How does a small protein hold on to a surface that is part oily and part charged? The site considered here, on a HigA-family addiction module antidote protein from Bacteroidales, mixes hydrophobic side chains with glutamates and arginines. A binder has to cover the former while leaving the latter with water or a suitable partner.

Target sequence: MNELTAYIPTHPGAVIKEELEYRQISQKKFAELVSMPYSMLNEILNGKRPVSAEFALSVEAALGISADLLGRMQTRYNFTLARKDQKTLARLDAIRNICASLL

Starting minibinder, 92 residues: SSKKFLKALAKESGVDFDEIEKAFKKDPKLKKAFENLYDDILKQSSKEALKKSKEFKEFKRVVWHSKFPNLDLLIDVLAGMDFKELKKLVKQ

The two are predicted to dock like this:
Amino acid sequence: MNELTAYIPTHPGAVIKEELEYRQISQKKFAELVSMPYSMLNEILNGKRPVSAEFALSVEAALGISADLLGRMQTRYNFTLARKDQKTLARLDAIRNICASLL
Amino acid sequence: SSKKFLKALAKESGVDFDEIEKAFKKDPKLKKAFENLYDDILKQSSKEALKKSKEFKEFKRVVWHSKFPNLDLLIDVLAGMDFKELKKLVKQ
Repeated sequence: MNELTAYIPTHPGAVIKEELEYRQISQKKFAELVSMPYSMLNEILNGKRPVSAEFALSVEAALGISADLLGRMQTRYNFTLARKDQKTLARLDAIRNICASLL
Repeated sequence: SSKKFLKALAKESGVDFDEIEKAFKKDPKLKKAFENLYDDILKQSSKEALKKSKEFKEFKRVVWHSKFPNLDLLIDVLAGMDFKELKKLVKQ
């Protein structure tokens, strides 16, 4: 049975990447339009860097995609990955054990 | 039916079915894109073919440009659900 891992949330950069491809706007041109280094934009569009609120607003102004949508997608992506991370899971178990003894 | 499929998708994604129907009523492009996708899923033979299809790409774009919250969760379910299970839901 597929679990929620099969429902890996879409990184908001993928939305922007697909929109740029649809409109035939190069990543280099878009980086210039939003005053961002090309390498930084490329990392965002490939899911290696988060979409910030300021960038999400720039995307909304440029492409019409809701900044609120992009922000919600980023948050959901971040939590999904964090909840699956083994180092994070180990830390959370340790915290729970300590805090349970404080009841 | 497409309505049964949508109801199942809403349940899987945690999106309120009544809110989706309100969105479809206010935005006919959204409803049309969904109906086209439903028909395409019936015909598709693999998840890979579905994800590359015009119908799936168009549904994503219409949802991403819509003003209705949480509809993007339907996309995550469509992209992530096992194709065998997805076909079962479509055929209900």

The binder initially meets the target mainly through its fifth and sixth helices. Every structure and binding outcome here is a prediction, with no experimental measurement behind it. Each mutant is compared with the parent sequence, meaning the best design so far, and every mutation is in the binder.

Which word fits the binding of the S13→A, W64→Y mutant: stronger or weaker?

Prediction: Stronger. In helix 5, W64 lies against the target's V15, E18 and L69. The smaller Y64 keeps V15 and L69 but leaves E18, and the binder settles into a different position. Residue 13, in helix 1, has no lasting target contact in either form. The credit cannot be divided here, and both mutations enter the parent sequence.

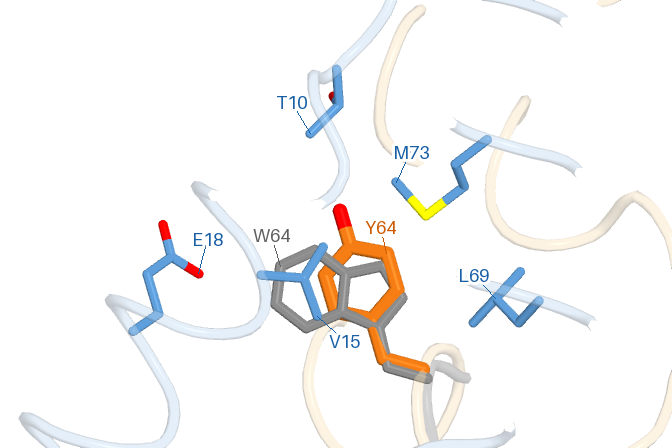
W64→Y near the target's V15, E18 and L69, with the old side chain in gray, the new one in orange and target residues in blue. Each close-up shows one of several predicted models, with close polar atoms joined by dashes; a bond that most other predictions lack is treated as absent in the text.

Is binding preserved in the K67→G, L73→I mutant?

Prediction: Preserved and improved. Loop residue 67, previously without a stable contact, now makes a backbone hydrogen bond to the target's R72. In helix 6, I73 keeps leucine's contact with target R76 and adds E3. Binder Y64 and D72 also reach the target's M73, suggesting a closer fit overall. Both mutations are carried forward.

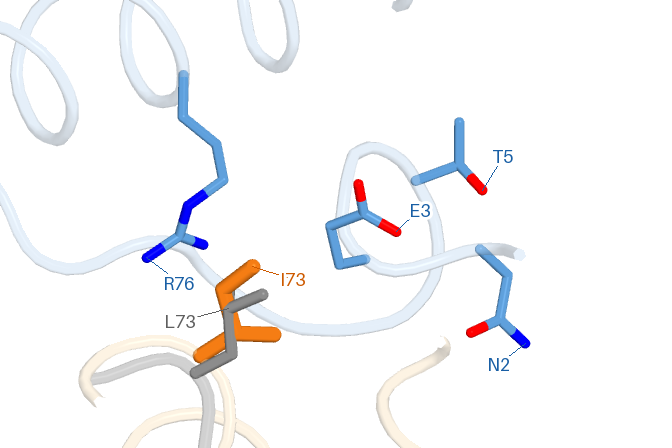
L73→I beside the target's E3 and R76.

True or false: D76→F changes binding very little.

Prediction: False; binding deteriorates sharply. The binder's D76, in helix 6, rests against the target's P9, hydrogen-bonds to T10 and forms a salt bridge with R76. A phenyl ring can make neither polar interaction, which may be why no reliable complex emerges for this mutant.

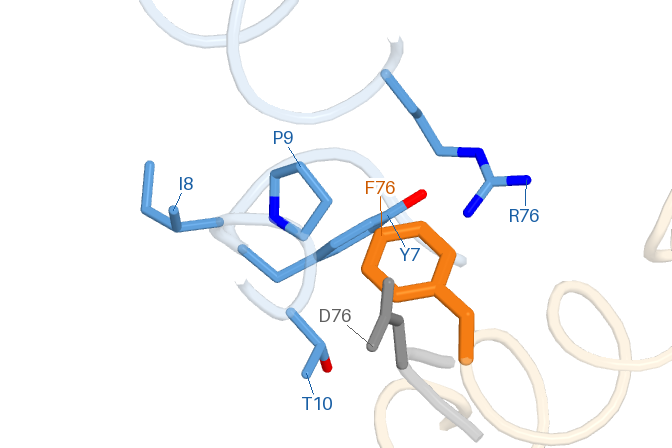
D76→F among the target's P9, T10 and R76.

If E12→D goes into the binder, is the complex more or less stable?

Prediction: Less stable. From helix 1, E12 lies against the target's Y7 and hydrogen-bonds to it. Aspartate has the same charge but is one carbon shorter, apparently too short to keep hold. Binder I73 also loses target E3.

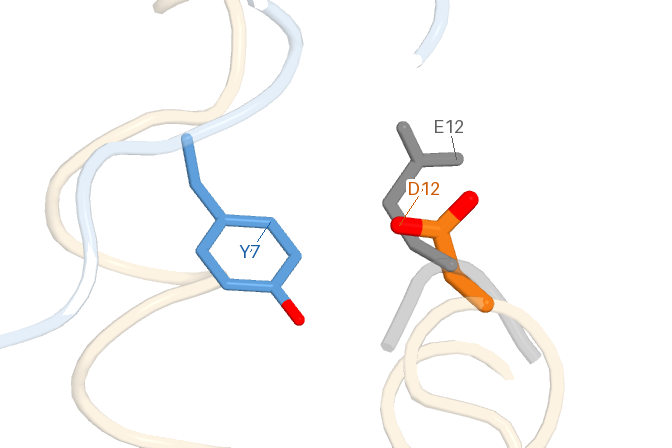
E12→D near the target's Y7.

Does the Y64→W mutant bind more strongly or more weakly?

Prediction: More weakly. Restoring tryptophan regains the target's E18 but gives up M73, and binder I73 again loses target E3. Tyrosine seems the better fit to this hydrophobic patch, which hints that it contributed to the earlier gain alongside S13→A.

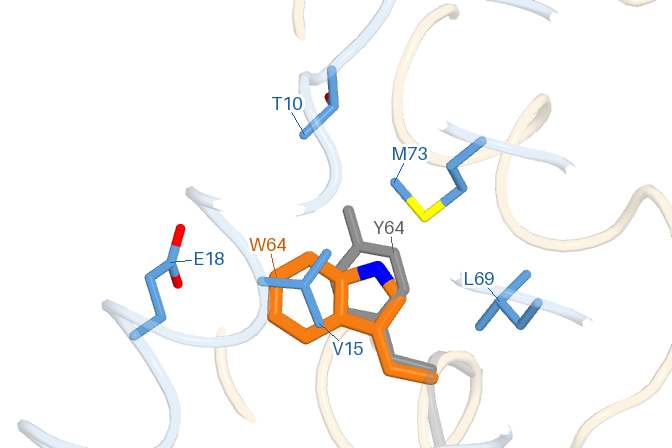
Y64→W among the target's V15, E18, L69 and M73.

Does binding hold up in the G14→E, D76→E mutant?

Prediction: No, it is reduced. E76 still hydrogen-bonds to the target's T10 but loses P9 and the R76 salt bridge. Loop residue 14 gives up a glancing contact with target E3. Binder Y64 and H65 find new contacts along the target's G64–S66 loop, while E12 and H65 lose their hydrogen bonds to target Y7 and E19. The longer acid may fit poorly, though either mutation could be responsible.

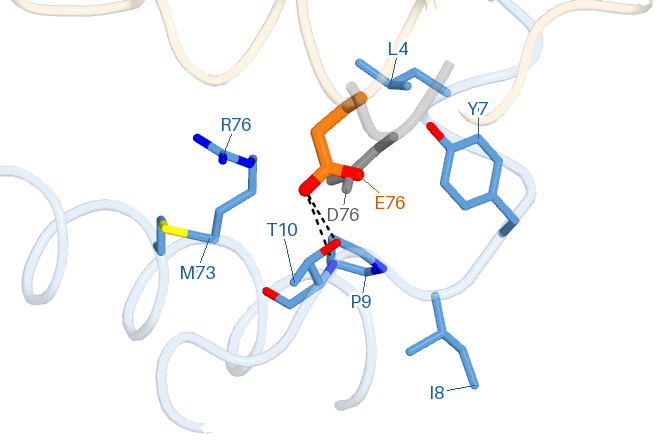
D76→E beside the target's P9, T10 and R76.

True or false: R61→Y makes little difference to binding.

Prediction: False; binding falls steeply. In helix 5, R61 forms a salt bridge with the target's E19 and leans on Y22, despite the like charge of nearby R23. Tyrosine only grazes E19 and Y22. Removing the possible repulsion apparently cannot repay the lost charge pair and packing.

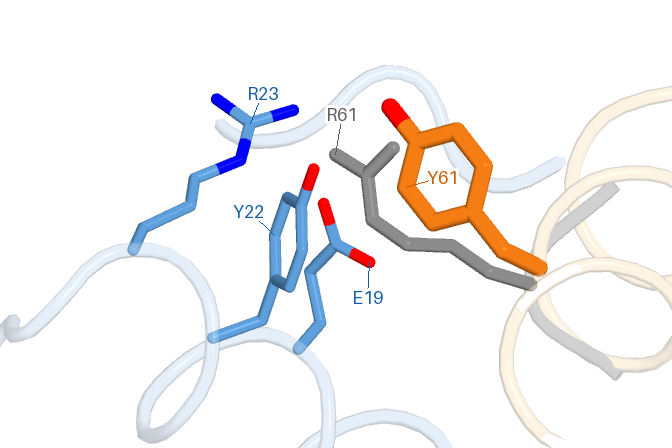
R61→Y facing the target's E19, Y22 and R23.

With R61→M and V77→I, is the complex more or less stable?

Prediction: Much less stable. Methionine keeps the contact with the target's Y22 but has no charge to offer E19. In helix 6, I77 loses valine's contact with target Y7, and binder E12 lets go of Y7 too. This fits a need for arginine's charge, but the second mutation confounds the comparison.

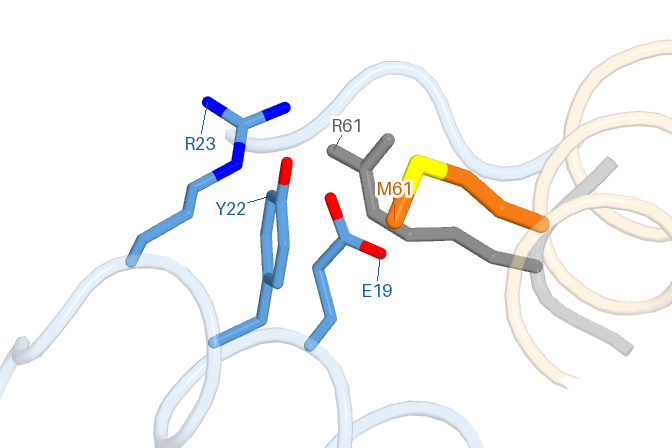
R61→M near the target's E19, Y22 and R23.

Stronger or weaker: which describes binding after D72→T?

Prediction: Stronger. In helix 6, D72 touches the target's L69 and M73 and forms a salt bridge with R76. Threonine gives up the bridge but keeps both hydrophobic contacts. Binder P69 now meets target L69 and R72, although I73 loses target E3. A small, uncharged residue probably sits more comfortably against this oily patch than a carboxylate does. T72 joins the parent sequence.

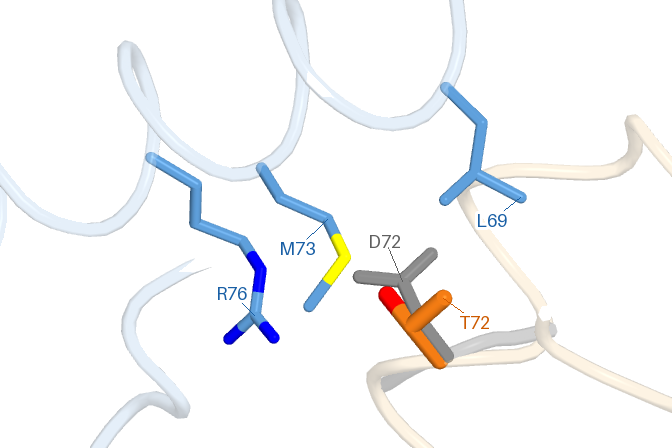
D72→T against the target's L69, M73 and R76.

Is binding preserved with T72→V?

Prediction: No, it is greatly reduced. Valine has nearly threonine's shape, with a methyl replacing the hydroxyl, yet it keeps only the target's M73. Binder P69 loses target L69, and Y64 loses target M73. The position may need some polarity, but no hydrogen bond from T72 to the target is seen, so the contacts do not fully explain the drop.

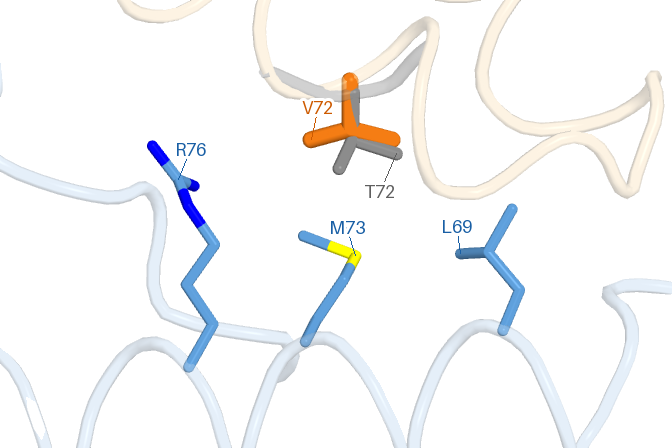
T72→V beside the target's L69 and M73.

True or false: P69→F leaves binding much as it is.

Prediction: False; binding improves. At the start of helix 6, proline touches the target's L69 and R72. Phenylalanine trades L69 for a reach across R72, M73 and R76. An aromatic face plausibly suits methionine flanked by arginines, offering both nonpolar surface and attraction to positive charge. F69 is carried forward.

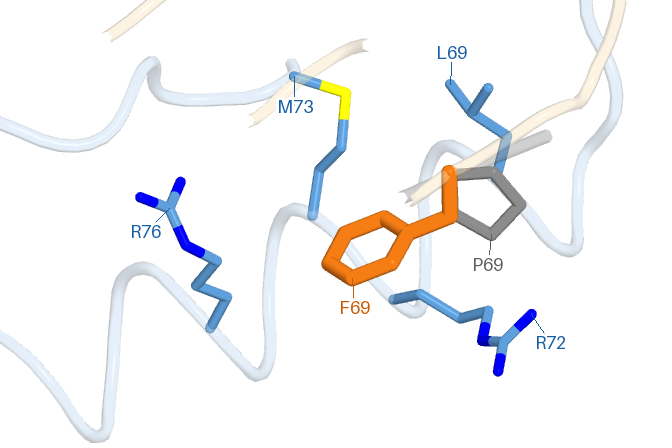
P69→F among the target's L69, R72, M73 and R76.

Would E12→M together with D76→K make the complex more or less stable?

Prediction: Far less stable. M12 loses glutamate's hold on the target's Y7. K76 touches target P9 and hydrogen-bonds to T10 and the I8 backbone, but puts a positive charge where an acid paired with R76. Binder Y64 and T72 lose target M73, and V77 loses Y7. Both mutations remove polar partnerships, so neither takes the blame alone.

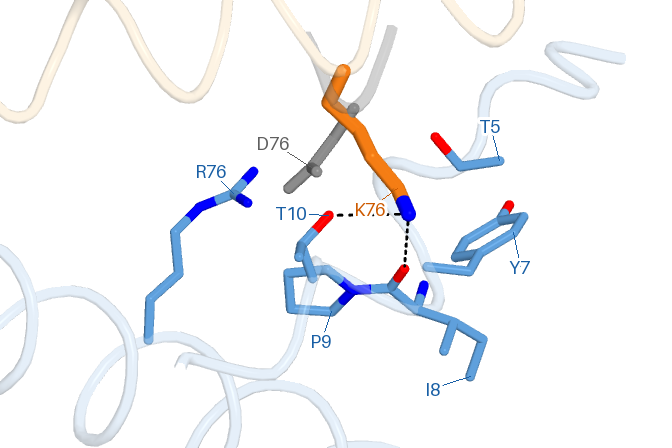
D76→K near the target's I8, P9, T10 and R76.

Which word fits the binding of the D76→W mutant: stronger or weaker?

Prediction: Weaker, by a wide margin. Tryptophan covers the target's P9, T10 and R76, but the salt bridge disappears, as do aspartate's hydrogen bonds to the T10 side chain and backbone. Binder T72 and I73 lose contacts as well. Bulk seems a poor substitute for polar pairing here.

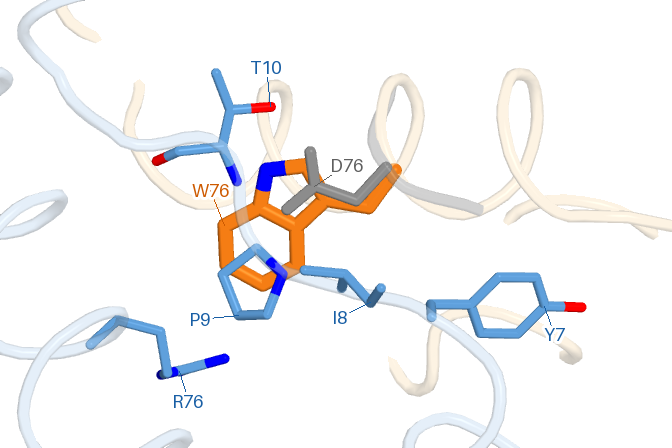
D76→W against the target's P9, T10 and R76.

Is binding maintained in the G67→K, F69→L mutant?

Prediction: No, it is reduced. Glycine by now only brushes the target's S66 and L69, whereas K67 makes a backbone hydrogen bond to R72, so that bond does not require glycine. Leucine at binder position 69 touches target L69, R72 and M73 but misses R76. Losing the ring may be the cost, although the two effects are not separated.

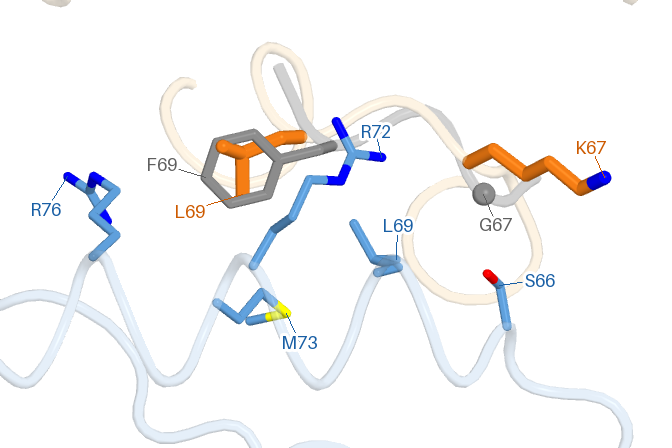
G67→K and F69→L near the target's S66, L69, R72, M73 and R76.

True or false: D76→S has little effect on binding.

Prediction: False; binding deteriorates badly. Of aspartate's interactions, serine keeps only the hydrogen bond to the backbone of target T10. The binder moves, and its E12 loses target Y7. Being small and polar is apparently not enough without the charge.

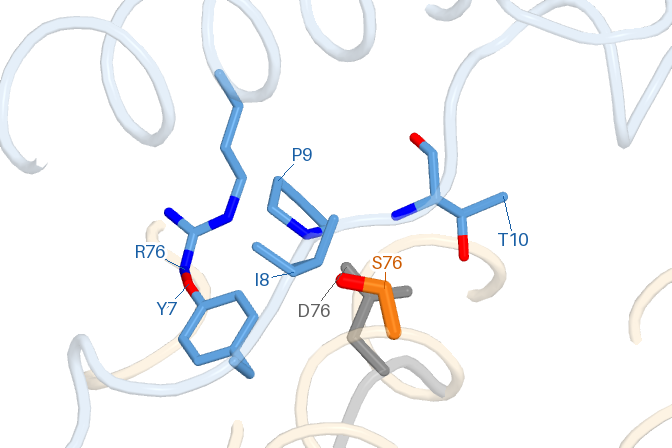
D76→S beside the target's P9, T10 and R76.

If Y64→M goes in, is the complex more or less stable?

Prediction: Less stable. Methionine touches the same target residues as tyrosine, V15 and M73, so the contacts offer no explanation. A rigid ring may fill the space better than a flexible chain.

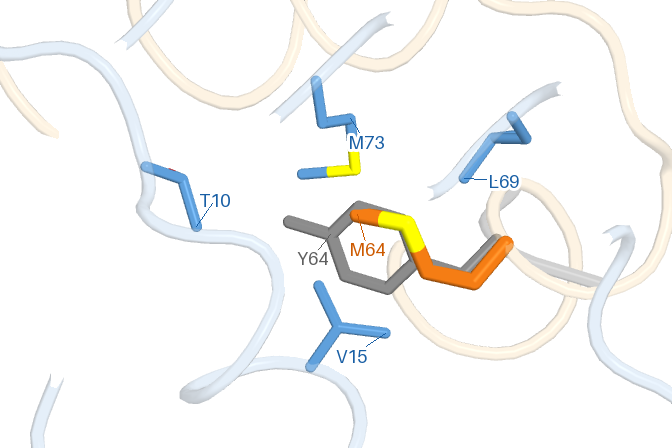
Y64→M near the target's V15 and M73.

Does the F68→L mutant bind more strongly or more weakly?

Prediction: Neither; about equally. Both versions of this loop residue merely skim the target's L69, which probably explains the tolerance. Binder Y64 and F69 pick up contacts with that leucine to no clear benefit, and the parent sequence keeps F68.

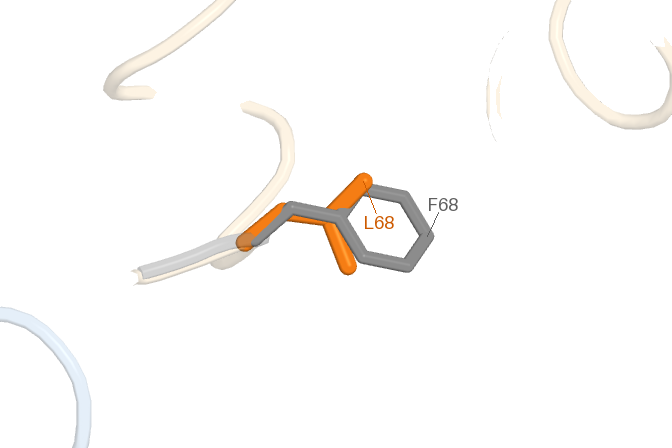
F68→L, with no target residue close enough to be drawn.

Is binding preserved in the D76→S, V77→A mutant?

Prediction: No, it is severely reduced. The complex cannot be modelled with confidence, so new contacts cannot be read. Serine alone is already very costly, and trimming V77 presumably also removes nonpolar surface from the target's Y7.

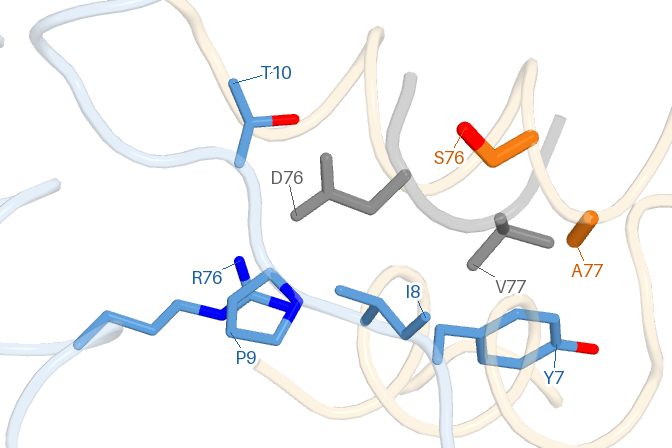
D76→S and V77→A laid onto the parent's pose, near the target's Y7, P9, T10 and R76.

True or false: Y64→L changes binding very little.

Prediction: False; binding weakens. Leucine keeps the target's V15 but exchanges M73 for I65. Like tryptophan and methionine, it falls short of tyrosine, suggesting that shape matters here beyond hydrophobicity.

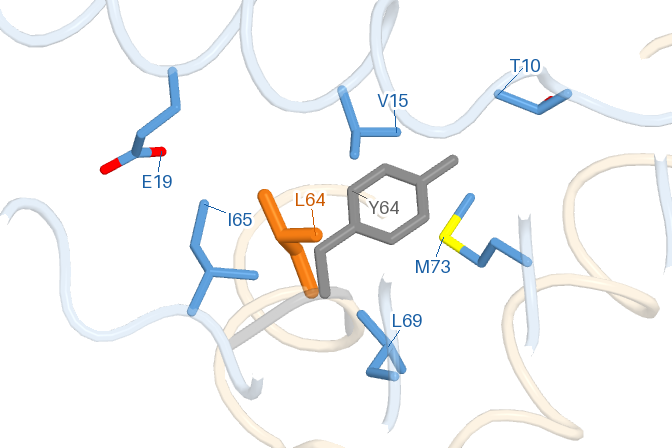
Y64→L among the target's V15, I65 and M73.

The best design overall carries S13→A, W64→Y, K67→G, P69→F, D72→T and L73→I. It is predicted to bind far better than the starting design, and its interface is modelled with confidence.

Final sequence: SSKKFLKALAKEAGVDFDEIEKAFKKDPKLKKAFENLYDDILKQSSKEALKKSKEFKEFKRVVYHSGFFNLTILIDVLAGMDFKELKKLVKQ

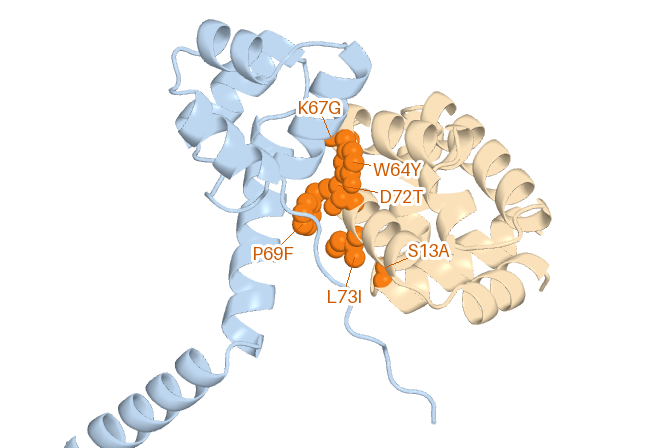
The whole final complex, with the target in pale blue, the binder in pale orange and side chains that differ from the start as orange spheres.

What, then, does this target want? The predictions favor polar anchors around a well-fitted hydrophobic patch. Binder position 76 calls for aspartate, which pairs with the target's R76 and hydrogen-bonds to T10; every mutant replacing it fares worse. Position 61 favors arginine for target E19 and Y22, and position 12 a glutamate long enough to reach target Y7, which binder V77 also touches. Binder K60 and H65 add polar links to target E18 and E19, though neither is tested by mutation.

On the hydrophobic patch, the predictions favor tyrosine at binder position 64 over target V15 and M73, phenylalanine at 69 across target R72, M73 and R76, and threonine at 72 against target L69 and M73, with binder I73 beside target R76. They argue against swapping the charged anchors for neutral side chains, shortening E12, or assuming that more hydrophobic is better, as valine at 72 shows. Nor is every salt bridge worth keeping: the acids at binder positions 72 and 76 both pair with the same target arginine, yet only the one at 76 is predicted to earn its place.